User: The target is non-specific lipid-transfer protein 1 from Prunus domestica.

Target sequence: ITCGQVSSNLAPCINYVKGGGAVPPACCNGIRNVNNLARTTADRRAACNCLKQLSGSIPGVNPNNAAALPGKCGVNVPYKISASTNCATVK

Starting minibinder sequence: MEELIKAMEDSFENLAYFEPFQAKMGLNALREIRESGAKEITKEVVDEALSKYGEDKEDVQQAFYNHLQ

All structures and effects on binding here are computed predictions, not measurements.

The first trial is N14S. The binder's Asn14 rests against target Ile14 and hydrogen-bonds to target Asn15. What does serine do?

Reply: The predicted effect is neutral, so the starting design remains the parent, the best design so far. Ser14 still touches target Ile14 but loses the hydrogen bond, which suggests that this bond contributes little.

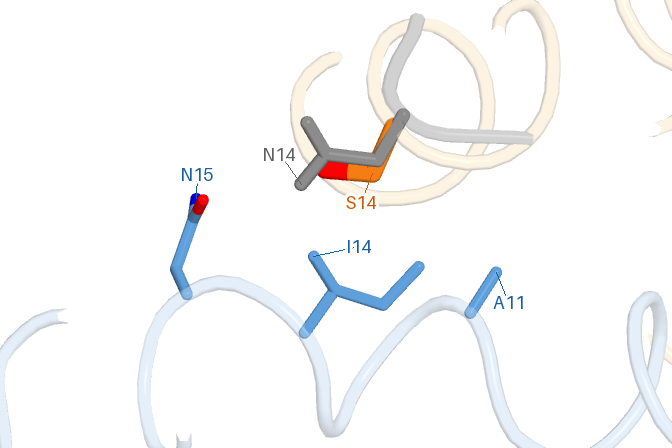
N14S is shown near target Ala11, Ile14 and Asn15, with the old side chain gray, the new one orange and target residues blue. Here and below, any dashes link polar atoms that lie close in one sampled model; the text counts only contacts that most of the models share.

User: What about E19L? Glu19 sits in a binder loop, against target Gly4.

Reply: This is predicted to be neutral, and the parent stays. Leu19 also meets Gly4, while binder Asp59 loses contact with target Gln5. Exchanging a charge for a hydrocarbon apparently offers little here.

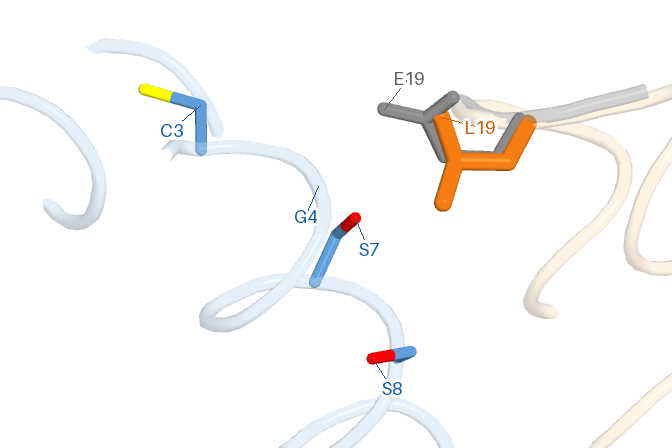
E19L is shown with target Cys3, Gly4, Ser7 and Ser8.

User: Ser11, in the binder's first helix, touches target Ala11 and Pro12. How does S11Q fare?

Reply: The prediction is neutral, so serine stays. Gln11 touches the same residues, and its longer, flexible side chain seems to fit without finding a new partner.

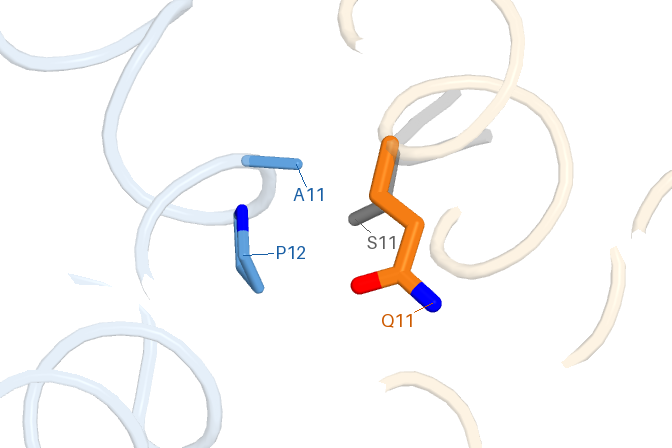
S11Q appears beside target Ala11 and Pro12.

User: Ala63, in the binder's fourth helix, only grazes target Ser8. What happens with A63V?

Reply: The predicted effect is positive, and this design becomes the parent. Val63 settles against Ser8, its extra methyl groups probably filling space that alanine leaves open.

Other contacts shift too. Binder Tyr17 gains a hydrogen bond to target Lys18, binder Asp59 trades target Gln5 for Ser8, binder Asn66 reaches target Ala26, and binder Gln62 leaves target Asn33.

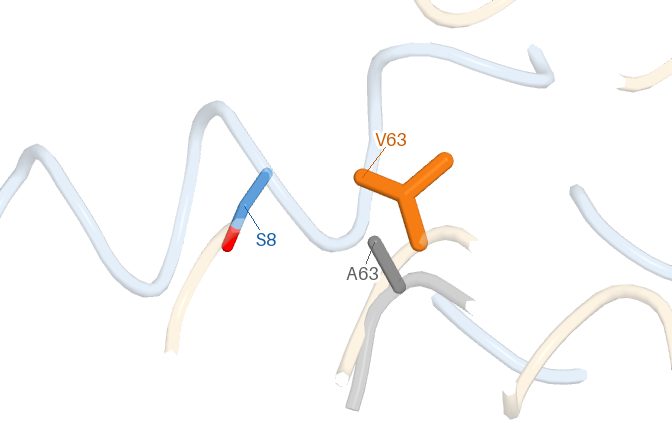
A63V is shown with target Ser8.

User: On this parent, N14M replaces the asparagine that contacts target Ile14 and Asn15. What follows?

Reply: A strongly negative predicted effect, so the mutation is dropped. Met14 touches target Ala11, Ile14, Leu54 and Ile58 but has no bond to Asn15. Binder Ser11, Leu15 and Tyr17 lose their respective links to target Pro12, Ala11 and Lys18. Since serine gives up the Asn15 bond harmlessly, the likelier cause is bulk disturbing the way the first helix sits.

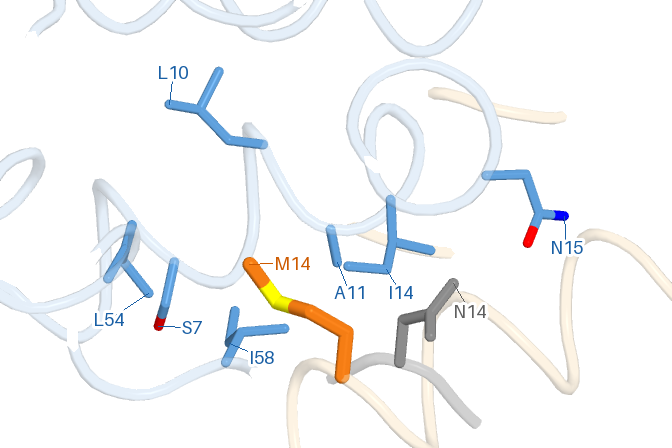
N14M is drawn among target Ser7, Leu10, Ala11, Ile14, Asn15, Leu54 and Ile58.

User: Tyr17, in the binder's first helix, hydrogen-bonds to target Lys18 and leans on target Pro59. What does Y17E do?

Reply: Its predicted effect is neutral, leaving the parent in place. Glu17 makes no lasting contact with the target, and binder Phe18 loses target Ser7, while binder Ser11 and Asp59 pick up target Ala11 and Gln5, respectively. The tyrosine's contacts appear dispensable, and no steady salt bridge to Lys18 replaces them.

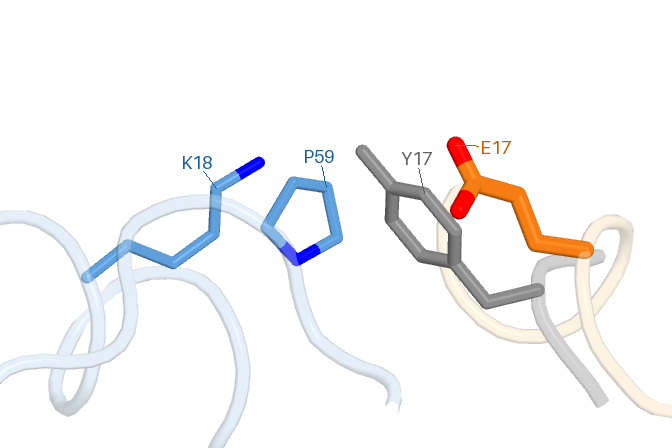
Y17E appears with target Lys18 and Pro59.

User: How about N14W, where the binder's asparagine meets target Ile14 and Asn15?

Reply: The prediction is strongly negative, and asparagine stays. Trp14 lies against target Ile14 and Ile58, without the Asn15 bond. Binder Ser11, Leu15 and Tyr17 lose the same contacts as with methionine, suggesting that the large ring unsettles the helix in a similar way.

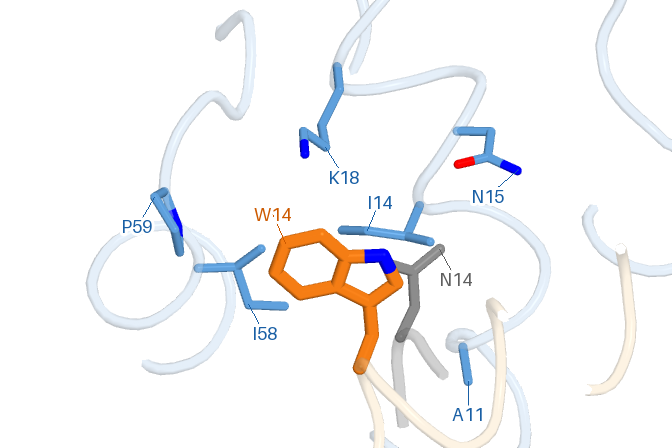
N14W is shown among target Ala11, Ile14, Asn15, Lys18, Ile58 and Pro59.

User: In the parent, Ser11 rests on target Pro12. What comes of S11F?

Reply: The predicted effect is strongly negative, so the parent is kept. No reliable bound arrangement emerges, leaving no contacts to interpret. A rigid ring may be unable to fit where flexible glutamine can, but that is conjecture.

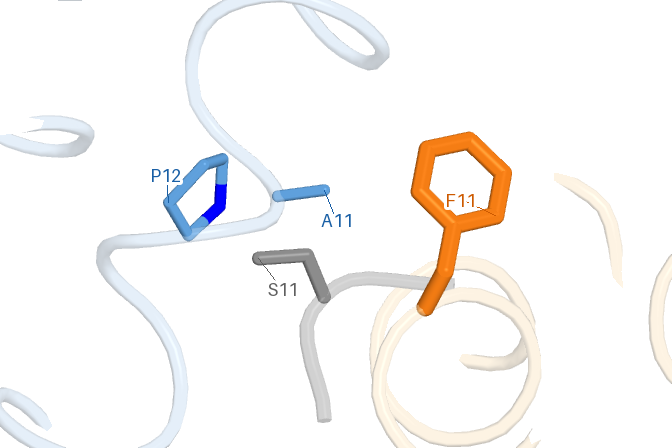
S11F is drawn with target Ala11 and Pro12.

User: The next trial is E19L again, now alongside Val63. Here binder Glu19 only brushes target Gly4, Ser7 and Ser8. What is the result?

Reply: It is again neutral in the prediction and is not carried forward. Leu19 sits against Gly4, while binder Tyr17 loses its bond to target Lys18. Glycine has no side chain, so it probably gives leucine little surface to bury.

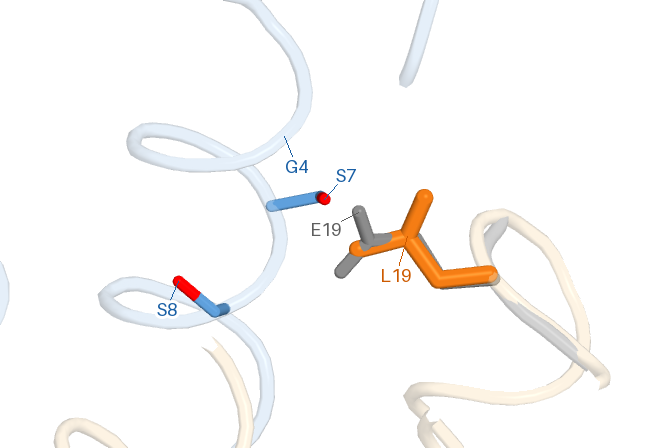
E19L appears near target Gly4, Ser7 and Ser8.

User: And N14F, in place of the asparagine that touches target Ile14 and bonds to target Asn15?

Reply: A large negative effect is predicted, and the parent stands. Phe14 contacts target Ser7, Leu10, Ala11, Ile14, Leu54 and Ile58, and binder Tyr17 also reaches Ile58. However, the Asn15 bond goes, and binder Ser11, Leu15 and Phe18 lose target Pro12, Ala11 and Ile14, respectively. Like methionine and tryptophan, phenylalanine seems to reach this hydrophobic patch at its neighbours' expense.

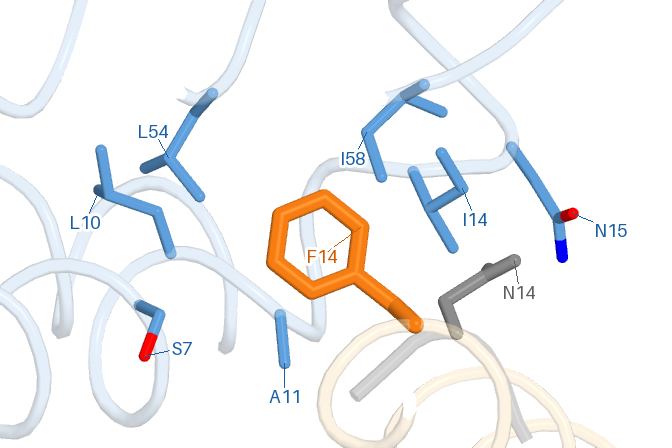
N14F is shown amid target Ser7, Leu10, Ala11, Ile14, Asn15, Leu54 and Ile58.

User: Leu15, in the binder's first helix, lies across target Ser7, Ser8 and Ala11. How does L15F compare?

Reply: The predicted effect is neutral, so leucine remains. Phe15 covers the same residues. Binder Gln62 gains a hydrogen bond to target Asn9, and binder His67 loses target Pro12. This patch of small side chains apparently accepts either hydrophobic residue.

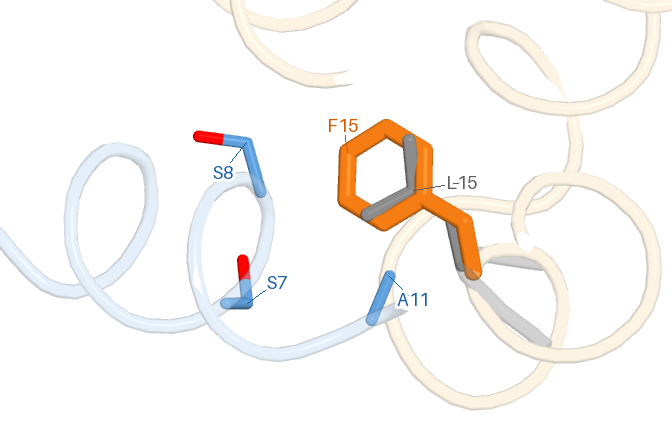
L15F is drawn beside target Ser7, Ser8 and Ala11.

User: What about E19Q, at the binder's loop glutamate that skims target Gly4, Ser7 and Ser8?

Reply: Here the predicted effect is positive, and the new parent carries Gln19 along with Val63. Gln19 hydrogen-bonds to Ser7 and to the backbone of Gly4, while binder His67 loses contact with target Pro12.

Glutamine is about the size of glutamate, but its uncharged amide can donate hydrogen bonds, for example to a backbone carbonyl. Neither a carboxylate nor leucine's side chain can, which may explain why simply removing the charge with E19L makes no difference.

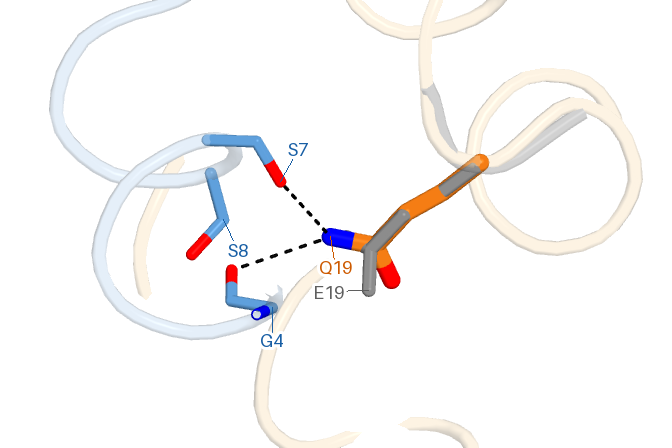
E19Q is shown with target Gly4, Ser7 and Ser8.

User: His67, in the binder's fourth helix, now rests on target Ala26. What does H67Y bring?

Reply: The prediction is negative, and histidine is retained. Tyr67 touches target Pro12 as well as Ala26. Binder Asp10 and Asn66 gain hydrogen bonds to target Asn15 and Asn33, respectively, and binder Ser11 meets target Ala11, but binder Tyr17 loses its bond to target Lys18. The larger ring may shift the binder unfavorably, though the contacts do not clearly explain the result.

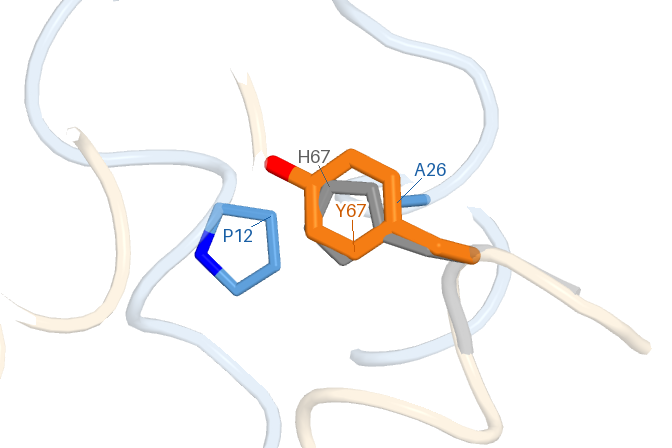
H67Y appears beside target Pro12 and Ala26.

User: And H67S, at that same contact with target Ala26?

Reply: Its predicted effect is also negative, so the parent is unchanged. Ser67 hardly reaches Ala26. Together with the tyrosine result, this suggests that histidine's intermediate size suits the site.

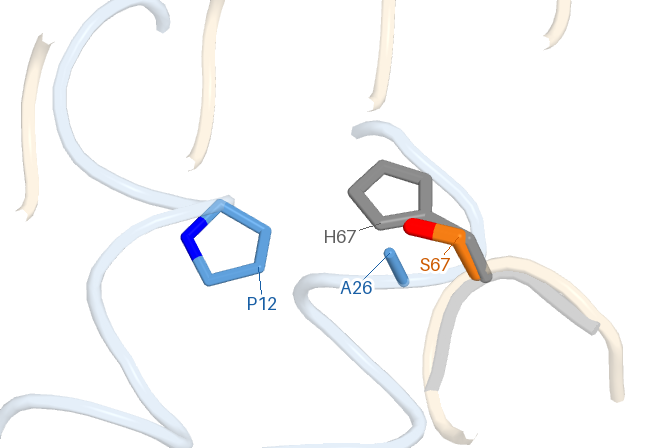
H67S is drawn with target Pro12 and Ala26.

User: Asn66, in the binder's fourth helix, hydrogen-bonds to target Asn9, touches target Ala26 and Asn29, and bonds to Asn29 through its own backbone. How does N66H turn out?

Reply: A negative effect is predicted, and the mutation is set aside. His66 keeps those interactions and adds packing against target Asn9, Gly30 and Asn33, while binder Asp59 loses a contact with target Gly4. The ring may crowd this largely polar site.

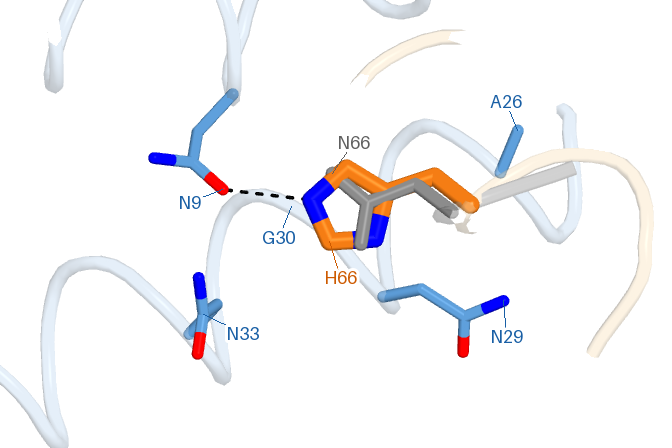
N66H is shown among target Asn9, Ala26, Asn29, Gly30 and Asn33.

User: S11D changes the binder serine that sits on target Pro12. What is the outcome?

Reply: The predicted effect is strongly negative, and serine stays. Asp11 touches target Ala11 and Pro12, and binder Asn66 gains a bond to target Asn33, but binder Leu15 and Tyr17 lose their links to target Ala11 and Lys18. Uncharged glutamine is tolerated here in the starting design, so the likely cost is placing a charge against a nonpolar surface.

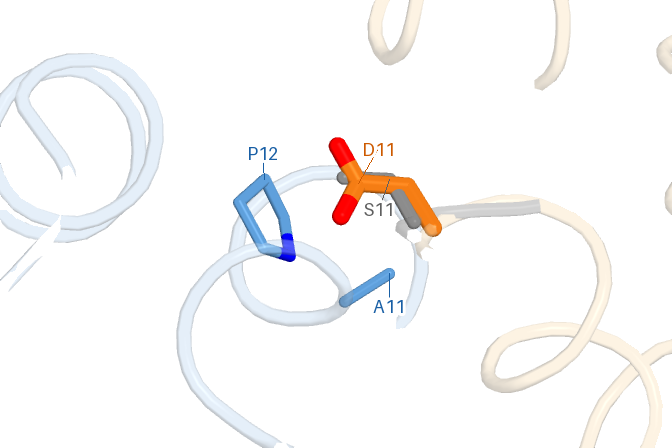
S11D appears with target Ala11 and Pro12.

User: What about N66A, replacing the binder asparagine that contacts target Asn9, Ala26 and Asn29?

Reply: The prediction is neutral, and the parent is kept. Ala66 retains only the backbone hydrogen bond to Asn29. Elsewhere, binder Ser11 and His67 gain target Ala11 and Pro12, respectively, and binder Gln69 bonds to target Asn33. Either the asparagine side chain adds little, or these new contacts may make up for it.

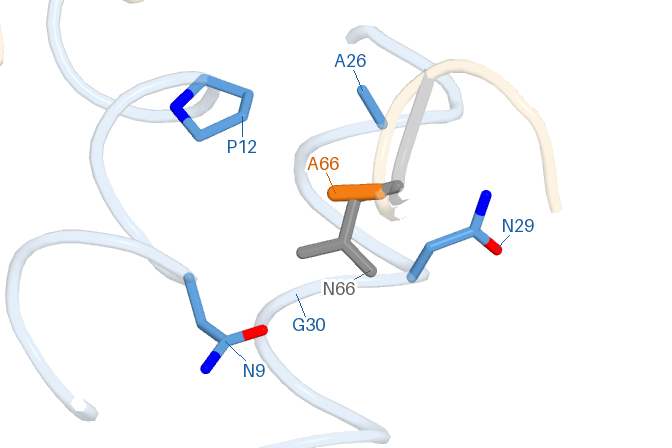
N66A is drawn near target Asn9, Pro12, Ala26, Asn29 and Gly30.

User: Which design is best overall?

Reply: It is the one carrying A63V and E19Q. Their combined predicted effect relative to the start is strongly positive, and the interface is modelled with confidence.

Final sequence: MEELIKAMEDSFENLAYFQPFQAKMGLNALREIRESGAKEITKEVVDEALSKYGEDKEDVQQVFYNHLQ

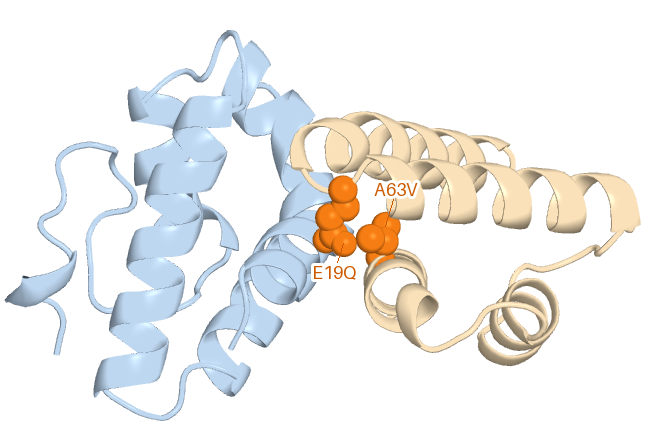
The whole final complex has the target in pale blue and the binder in pale orange, with the side chains changed by A63V and E19Q as orange spheres.

User: What does this target want from a binder?

Reply: The predictions favor a close fit around target Gly4, Ser7 and Ser8, with an uncharged hydrogen-bond donor such as glutamine at binder position 19 and a compact hydrophobic residue such as valine at 63. Against target Ala26, they prefer histidine at binder position 67 to serine or tyrosine.

In the binder's first helix, either leucine or phenylalanine serves at 15. Binder Phe18 covers target Ile14, Leu54 and Ile58 and looks like an anchor, although no trial tests it. Position 14 favors a small polar residue, asparagine or serine, and position 11 an uncharged polar one, serine or glutamine. The side chains of binder Tyr17 and Asn66 seem less essential than their hydrogen bonds suggest.

The predictions argue against large hydrophobic residues at binder position 14, phenylalanine or aspartate at 11, and histidine at 66. Several of these touch more of the target than the residues they replace, so a new contact is best judged together with what the rest of the interface gives up.